The target is a PaaI family thioesterase from Planctomycetota: MTLPIDPVATMPVSALLGLVFVERSASEAVLELPLRAELLQGQGRVHGGILATLADTAAVWLLLPQVAEGHTLTSIEFKLNFVRPAVLERGPVRALAKLVRRGRAVALADVELSQQGQLVAKGLFTYLQPELDERGGV

The starting binder is a nanobody (VHH), numbered sequentially along its chain rather than by an antibody scheme: QVQLQESGGGLVEAGGSLRLSCLGSGLTLRYLAVGWFRQAPGKEREFVASIILAFGYTNYADSVKGRFTISRDNAKNTVYLQMSSLKPEDTAVYYCAGAKGNEWDVWGQGTQVTVSS

Modelled complex:
Amino acid sequence: MTLPIDPVATMPVSALLGLVFVERSASEAVLELPLRAELLQGQGRVHGGILATLADTAAVWLLLPQVAEGHTLTSIEFKLNFVRPAVLERGPVRALAKLVRRGRAVALADVELSQQGQLVAKGLFTYLQPELDERGGV
Amino acid sequence: QVQLQESGGGLVEAGGSLRLSCLGSGLTLRYLAVGWFRQAPGKEREFVASIILAFGYTNYADSVKGRFTISRDNAKNTVYLQMSSLKPEDTAVYYCAGAKGNEWDVWGQGTQVTVSS
Repeated sequence: MTLPIDPVATMPVSALLGLVFVERSASEAVLELPLRAELLQGQGRVHGGILATLADTAAVWLLLPQVAEGHTLTSIEFKLNFVRPAVLERGPVRALAKLVRRGRAVALADVELSQQGQLVAKGLFTYLQPELDERGGV
Repeated sequence: QVQLQESGGGLVEAGGSLRLSCLGSGLTLRYLAVGWFRQAPGKEREFVASIILAFGYTNYADSVKGRFTISRDNAKNTVYLQMSSLKPEDTAVYYCAGAKGNEWDVWGQGTQVTVSS
């Protein structure tokens, strides 16, 4: 019998998209998004919002585990520039998140999305590192 | 090499409670998720509960929902399984497992839980 439960099944959006957590170090994280028809917008290209979700998840996966005890990570802003369409026929979209700076209050990551080695999108993702409140949130 | 170590198993009467612990060196930084599995004699290993360490998301098998609670103490590199309202059907060896990504990569040796009626 195969293992019955995917370890990340309870990460709702990540599980919905089928994200693959490939590898992580202190300074980099790699995710992949296998493509399927449900991820496309009306012209047959991967929806830009799906690409943004992939990029944000890669940045969070990189940054969150090393946030100081009693703190968490919450998005302030990001800008993502789309430079090529991602298309179903070219296989998965790969996200590479790199640490740019971790300060006391703010963390910054650079994320590149690519398909078959060609750049699809690139941007900067900025997060606060606030203290956890009593409900474990911001 | 990181080893996961279960503790807290034992013999308990039906309706009772036990708390299992899973300790691992660097557990909270090394693993994306930790899960509990169990195996009764002559049966296949089955999922019990899991937690995504950084985010706190939990998942439970239907057979234990409302009775078991998984939790973590990141400072102590420990994950807990609080078992309440125990039934003889919960008798099994309980295993802690760690996932670095999308697969359960590392397994503990297991701890026996026996629930008598």

The site is largely nonpolar. It takes in the target's N-terminal stretch (M1, I5, P7, V8, T10, M11), a segment from L19 to R24 that is mostly strand, and a helical patch (V60, L64, P65). Every structure and binding outcome here is computed, not measured. Each mutant is compared with the working design, the best so far, which at first is the starting binder.

Suppose there is budget only for mutants predicted to improve binding. Does A33Q+N59S+G101D+N102D qualify? Binder A33 and G101 graze target P7, G101 also grazes F21, and N59 rests on T10. N102 lies against target V20 and hydrogen-bonds to the backbone of L19 and F21. It doesn't; predicted binding drops sharply, and no reliable complex emerges. Aspartate cannot donate hydrogen bonds as asparagine does, which may matter, though any of the replacements could be responsible.

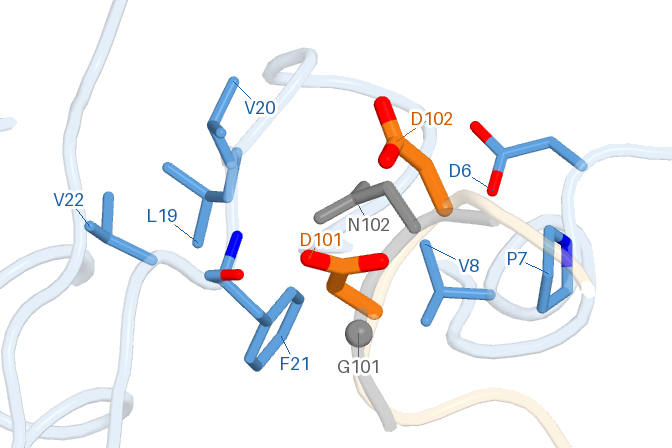
N102D and G101D overlaid on the working design's pose near target P7, L19, V20 and F21, with old side chains gray, new ones orange and target residues blue. In every panel, a dashed line is a polar contact in that particular model; only those that persist from model to model count as bonds in the text.

Is complex formation predicted to be favoured or disfavoured by L29F+I52M+F55H+N59L? L29 touches target P65 and bonds to R24 through its own backbone. I52 meets target M11, F55 sits against M11, V60 and L64, and N59 meets T10. Strongly disfavoured, with no dependable placement of the binder. A more polar histidine may suit the greasy patch around F55 poorly, but its effect is not isolated.

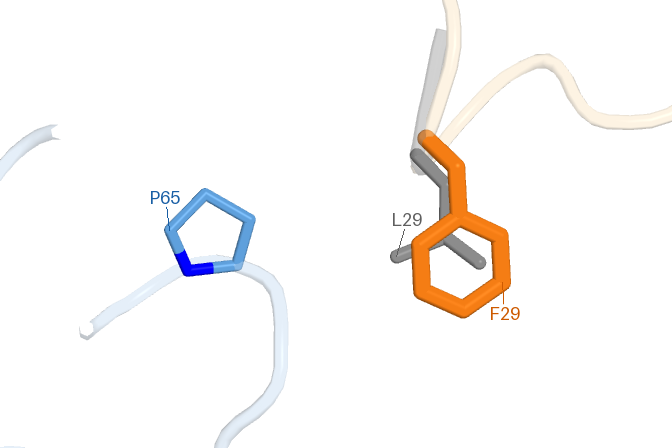
L29F overlaid on the working design's pose beside target P65.

Is F55Y+G101R likely to improve, impair or maintain binding? F55 covers target M11, V60 and L64, while G101 only skims P7 and F21. It likely impairs it greatly. The modelled binder finds no convincing position, so no contacts show whether the added hydroxyl, the long charged side chain or their combination is at fault.

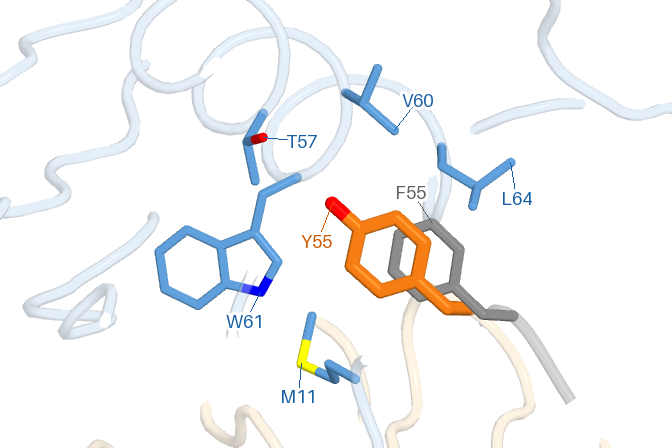
F55Y with target M11, T57, V60, W61 and L64.

Is N102W expected to increase affinity for the target? N102, in CDR3, touches target V20 and bonds to the backbone at L19 and F21. No; a large decrease is expected, and the arrangement of the complex becomes uncertain. This replacement comes alone, so the loss belongs to it. The small amide probably anchors this pose to the target's backbone in a way a bulky indole cannot copy.

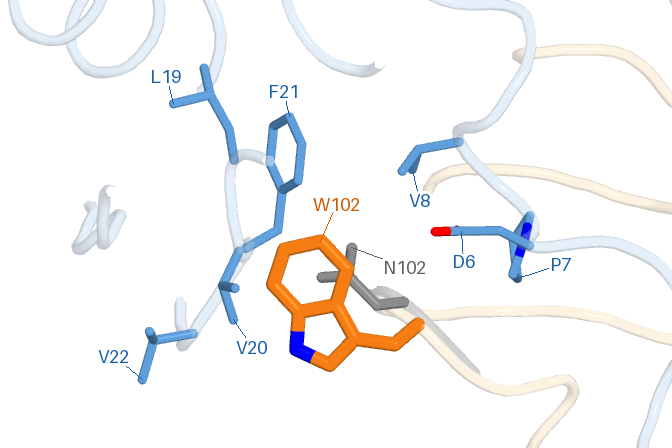
N102W overlaid on the working design's pose near target L19, V20 and F21.

With A99P, would the modelled binder hold the target more firmly? A99, also in CDR3, rests against target P7. No, far less firmly, and without a trustworthy pose. Proline removes a backbone NH and restricts the chain's angles, so it may distort the loop that carries N102 and W104.

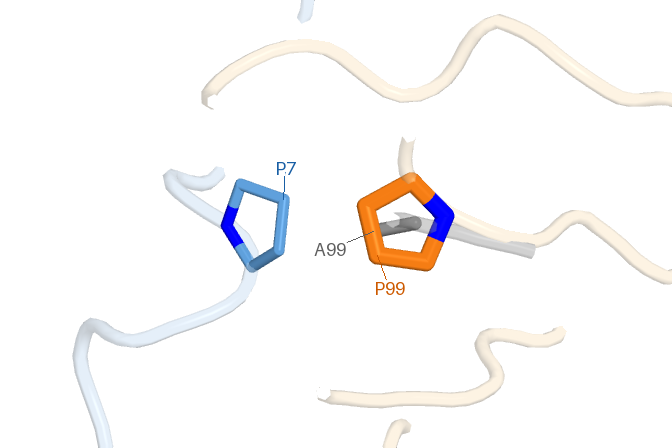
A99P overlaid on the working design's pose beside target P7.

Does I52L+Y57V earn a place in a budget reserved for predicted gains? Both old residues lie in CDR2 and touch target M11, and Y57 also covers T10. It doesn't; computed binding falls steeply, leaving no credible complex. Valine offers much less surface than a tyrosine ring, and leucine branches differently from isoleucine, so either could spoil the fit around target M11.

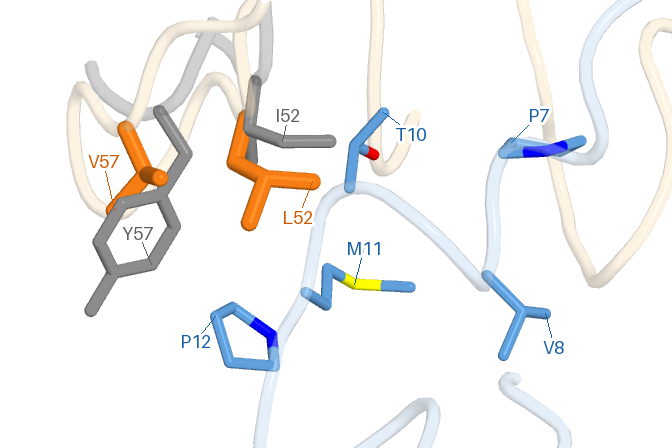
I52L and Y57V with target P7, V8, T10, M11 and P12.

Do the predictions favour or disfavour complex formation with A33P+G101Y? A33 lightly brushes target P7, and G101 brushes P7 and F21. They disfavour it heavily and leave the binder's position unresolved. Both replacements limit backbone freedom, one by adding proline and one by removing glycine, so altered loop shape is a possible cause.

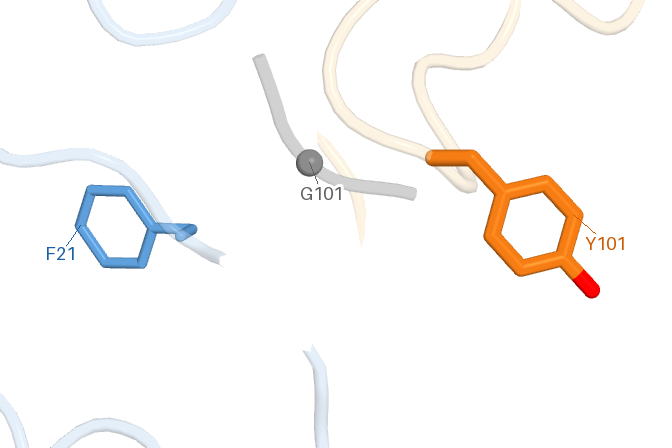
G101Y overlaid on the working design's pose beside target F21.

What is your estimate for F55Y+W104F: improved, impaired or maintained binding? F55 contacts target M11, V60 and L64, while W104 lies on P7 and hydrogen-bonds to the backbone of I5. Likely much impaired, with no reliable docking. Phenylalanine cannot make the indole's hydrogen bond, but F55Y is also shared with another poorly scoring mutant, so the cause stays open.

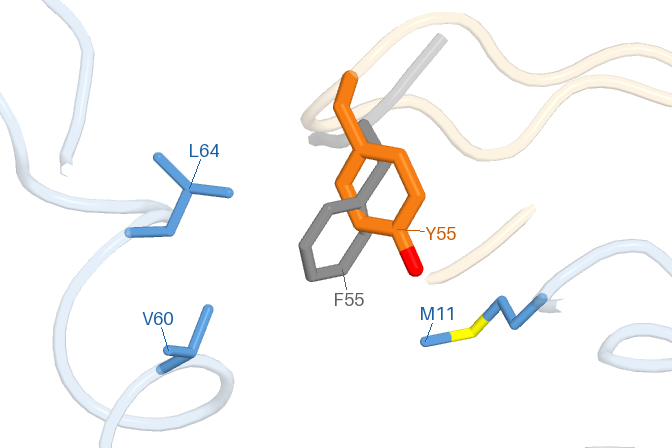
F55Y overlaid on the working design's pose near target M11, V60 and L64.

Should we expect higher affinity from Y57H+N59G? Y57 lies over target T10 and M11, and N59 adjoins T10. No; a steep decrease is expected, and no well-defined complex forms in the model. A smaller ring and a missing side chain plausibly leave this part of the target less covered.

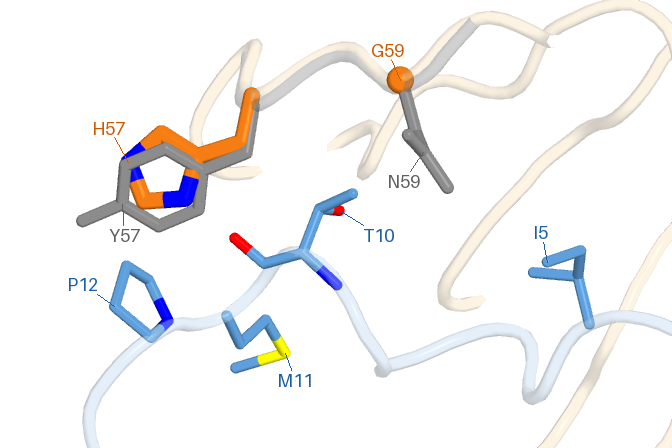
Y57H and N59G overlaid on the working design's pose near target I5, T10, M11 and P12.

Would F55V+E103Y give the binder a firmer predicted grip? F55 spans target M11, V60 and L64, whereas E103 hardly reaches P7. No, a much weaker one, with no settled pose. Valine may be too short to span that patch, although removing the charge at binder position 103 could also contribute.

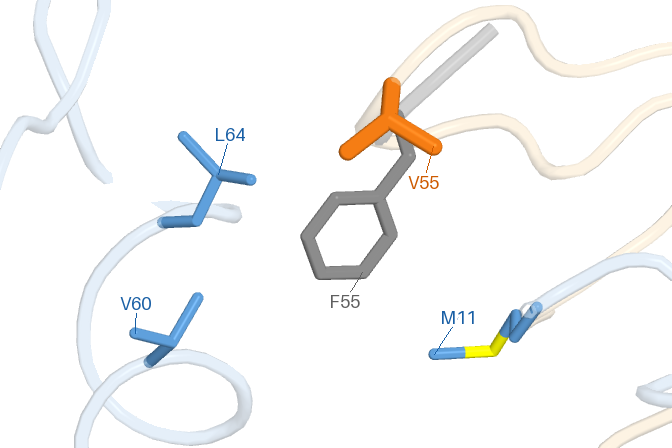
F55V overlaid on the working design's pose near target M11, V60 and L64.

If only predicted improvements get funded, does L29I+I52L+A99S+W104F qualify? L29 contacts target R24 and P65, I52 contacts M11, and A99 contacts P7. W104 also touches target P7 and bonds to the I5 backbone. It doesn't; predicted binding goes far down, and the binder has no dependable placement. Each replacement is chemically modest, but together they alter all three binding loops, perhaps more than this pose tolerates.

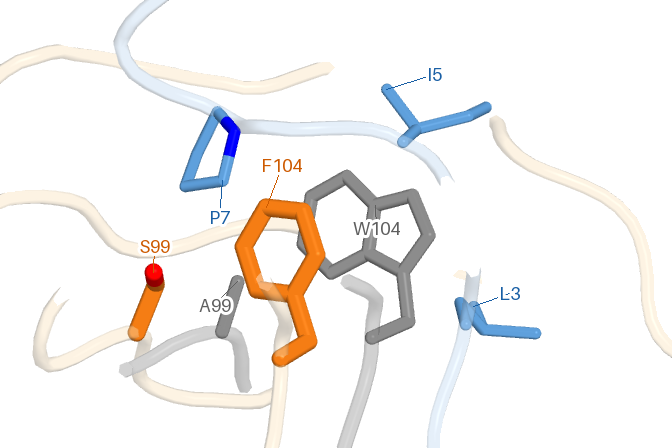
W104F and A99S with target L3, I5 and P7.

Is the modelled complex favoured or disfavoured by A99Y+G101R? A99 rests on target P7, and G101 makes only glancing contact with P7 and F21. Strongly favoured, and this mutant becomes the working design.

The pose shifts. Y99 keeps the contact with target P7 and adds a hydrogen bond to D6. R101 pairs backbone to backbone with target F21, lies against V22 and forms a salt bridge with E23. Elsewhere, K100 also bridges to target E23, L29 reaches S25 and I52 reaches P7, while N102 gives up its bonds to the L19 and F21 backbone. CDR3 seems to have exchanged one hold on the strand for a better one, with tyrosine offering both a ring for the proline and a hydroxyl for the aspartate. G101R fares badly alongside F55Y, so context matters, and the gain here belongs to the pair.

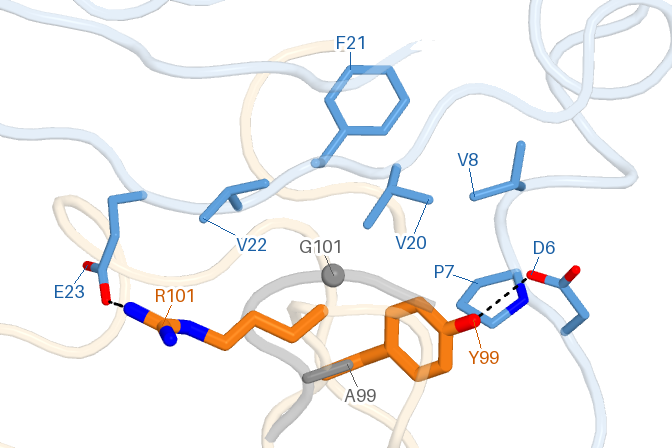
G101R and A99Y near target D6, P7, F21, V22 and E23, with the previous binder overlaid on the mutant's pose.

On this background, is W104F alone likely to improve, impair or maintain binding? W104 sits on target P7 and donates a hydrogen bond to the I5 backbone. It likely improves it, and the replacement is kept. F104 stays on target P7 and loses the hydrogen bond, so the contacts do not explain the gain. The smaller ring may simply fit the shifted pose better. Its earlier poor showings come with other replacements and a different CDR3.

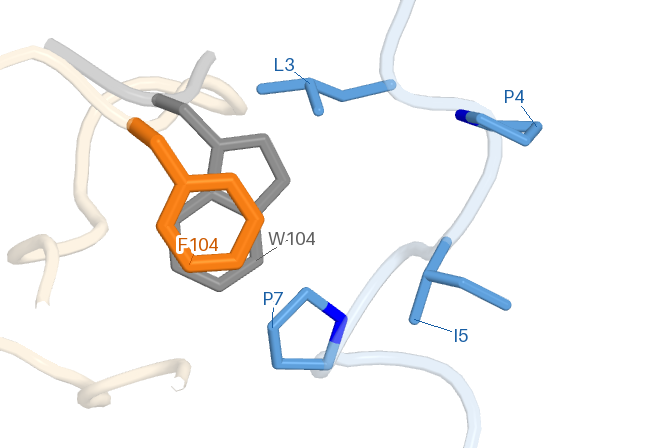
W104F with target L3, P4, I5 and P7.

Is an increase in affinity expected from L29T+R30N+A33V+R101H? L29 now touches target S25 and bonds to R24, R30 forms a salt bridge with E23, and A33 sits against P7. R101 pairs with the backbone of target F21 and touches V22. No; a large decrease is expected, with no credible pose. Losing both arginines near the acidic target E23 could hurt, as could crowding P7 with valine, but these effects cannot be separated.

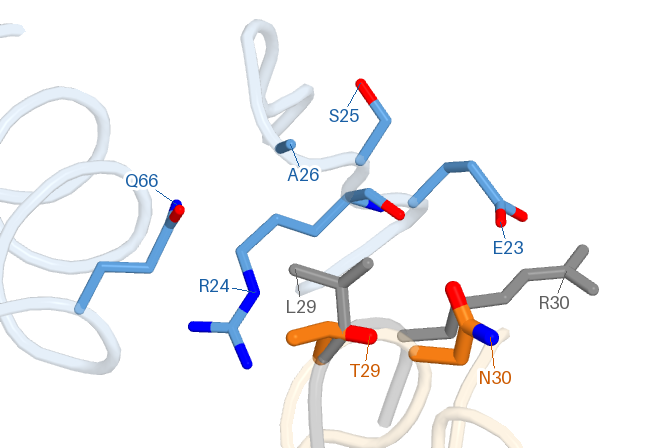
L29T and R30N overlaid on the working design's pose near target E23, R24, S25, A26 and Q66.

With only R30S, would the modelled binder hold on more firmly? R30, in CDR1, makes the salt bridge to target E23. No, about as firmly as before, so the working design keeps R30. S30 merely grazes target R24. The bridge appears dispensable, perhaps because water competes well for charges at the surface.

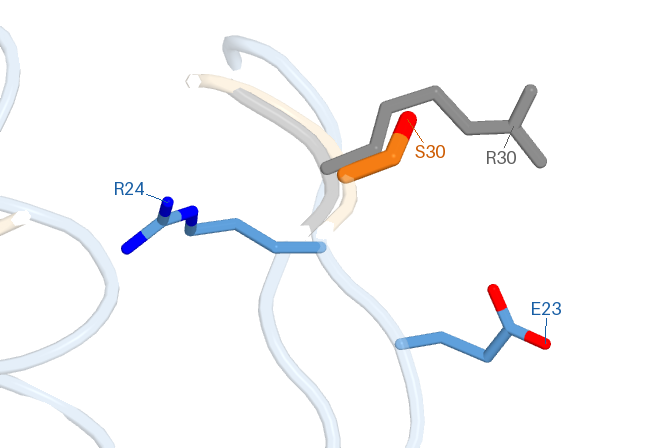
R30S with target E23 and R24.

On the same budget for predicted gains, does R30Y+Y31F+F55G+R101Q qualify? R30 pairs with target E23, and Y31 skims R24 and W61. F55 covers target M11, V60 and L64, while R101 holds F21 and V22. It doesn't; computed binding drops sharply, and no reliable complex remains. Since the R30 bridge can be spared, stripping the ring from position 55 or replacing R101 seems a likelier cause than losing that bridge.

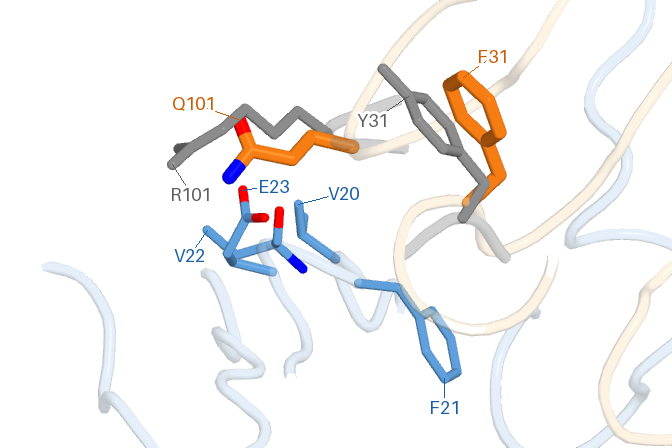
R101Q and Y31F overlaid on the working design's pose near target V20, F21, V22 and E23.

Is complex formation computed to be favoured or disfavoured by L32M+N59F? L32 nestles among target M11, F21 and W61, and N59 only brushes I5 and T10. Strongly disfavoured, although a pose is still predicted.

M32 keeps target M11 and F21 and reaches P7 and V8, but leaves W61. F59 settles against target I5 and T10. Binder Y31 gains a bond to R24, F37 meets M1, and F47 moves from I5 to L3, while L29 loses S25 and I52 loses M11. These trades do not clearly explain so large a drop, though they show that new nonpolar contacts need not mean better predicted binding.

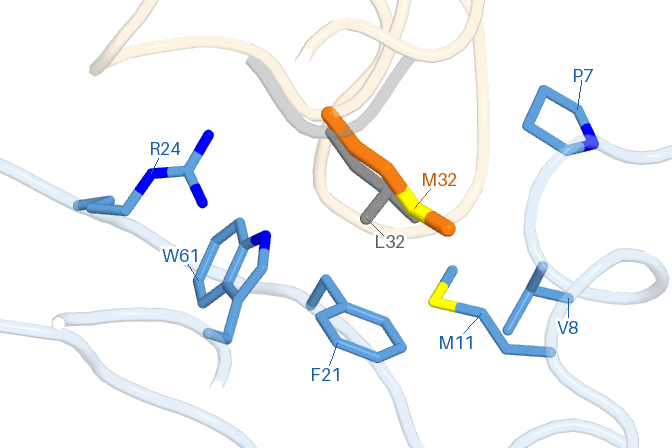
L32M with target P7, V8, M11, F21, R24 and W61.

Would you estimate that T28S+I52V+A54G+F55Y improves, impairs or maintains binding? T28 bonds through its backbone to target R24, and I52 touches P7 and M11. A54 rests on target P65, and F55 on M11, V60 and L64. It likely improves it, and all four replacements enter the working design.

S28 and V52 keep their predecessors' contacts. G54 only skims target L64 and P65, and Y55 holds M11 and L64 but leaves V60. Elsewhere, L29 reaches target Q66, Y31 bonds through its backbone to R24, and F37 meets P4. Three side chains shrink, which may let the loops settle and make room for the tyrosine, but no single replacement can take the credit.

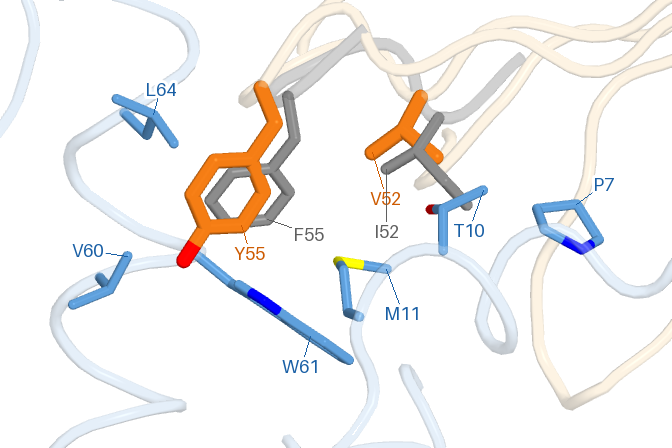
F55Y and I52V with target P7, T10, M11, V60, W61 and L64.

The best design overall carries T28S+I52V+A54G+F55Y+A99Y+G101R+W104F. It has a confidently modelled interface and is predicted to bind far better than the starting binder: QVQLQESGGGLVEAGGSLRLSCLGSGLSLRYLAVGWFRQAPGKEREFVASIVLGYGYTNYADSVKGRFTISRDNAKNTVYLQMSSLKPEDTAVYYCAGYKRNEFDVWGQGTQVTVSS

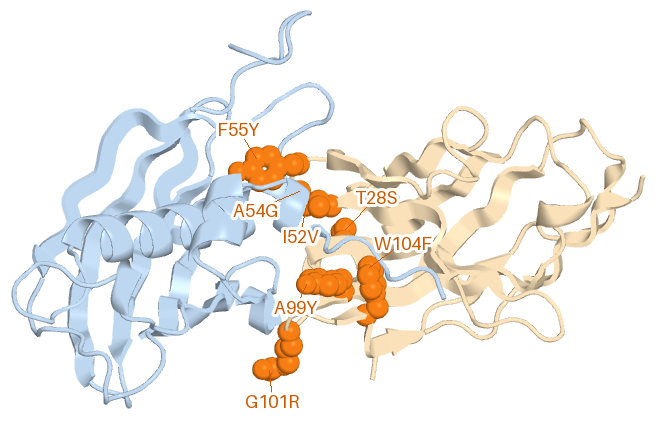
The final complex, with the target pale blue, the binder pale orange and side chains that differ from the start as orange spheres.

For this target, the predictions favour nonpolar cover of the N-terminal stretch combined with backbone hydrogen bonds along the strand. Target P7 is surrounded by binder A33, V52, Y99 and F104. Tyrosine at 99 also reaches target D6, and phenylalanine outperforms tryptophan at 104 in the shifted pose. Framework F37 and F47 cover target P4, with F47 also on I5. Around target M11, the favoured arrangement has leucine at 32, a compact aliphatic residue at 52, and aromatic rings at 55 and 57 that extend to L64 and T10.

On the strand, the predictions favour arginine at 101, introduced together with Y99, which pairs with the backbone of target F21 and lies against V22. Target R24 is held by the binder's backbone at 28, 29 and 31, so the shape of CDR1 probably matters more than the salt bridge from position 30.

In the starting pose, the predictions argue against proline at 99 and tryptophan at 102. Mutants that remove the six-membered ring at 55 or 57, replace R101, or pair M32 with F59 also fare poorly, although none isolates a single cause. A replacement that does badly in one combination can still suit another, so each is best judged in the pose and sequence where it will sit.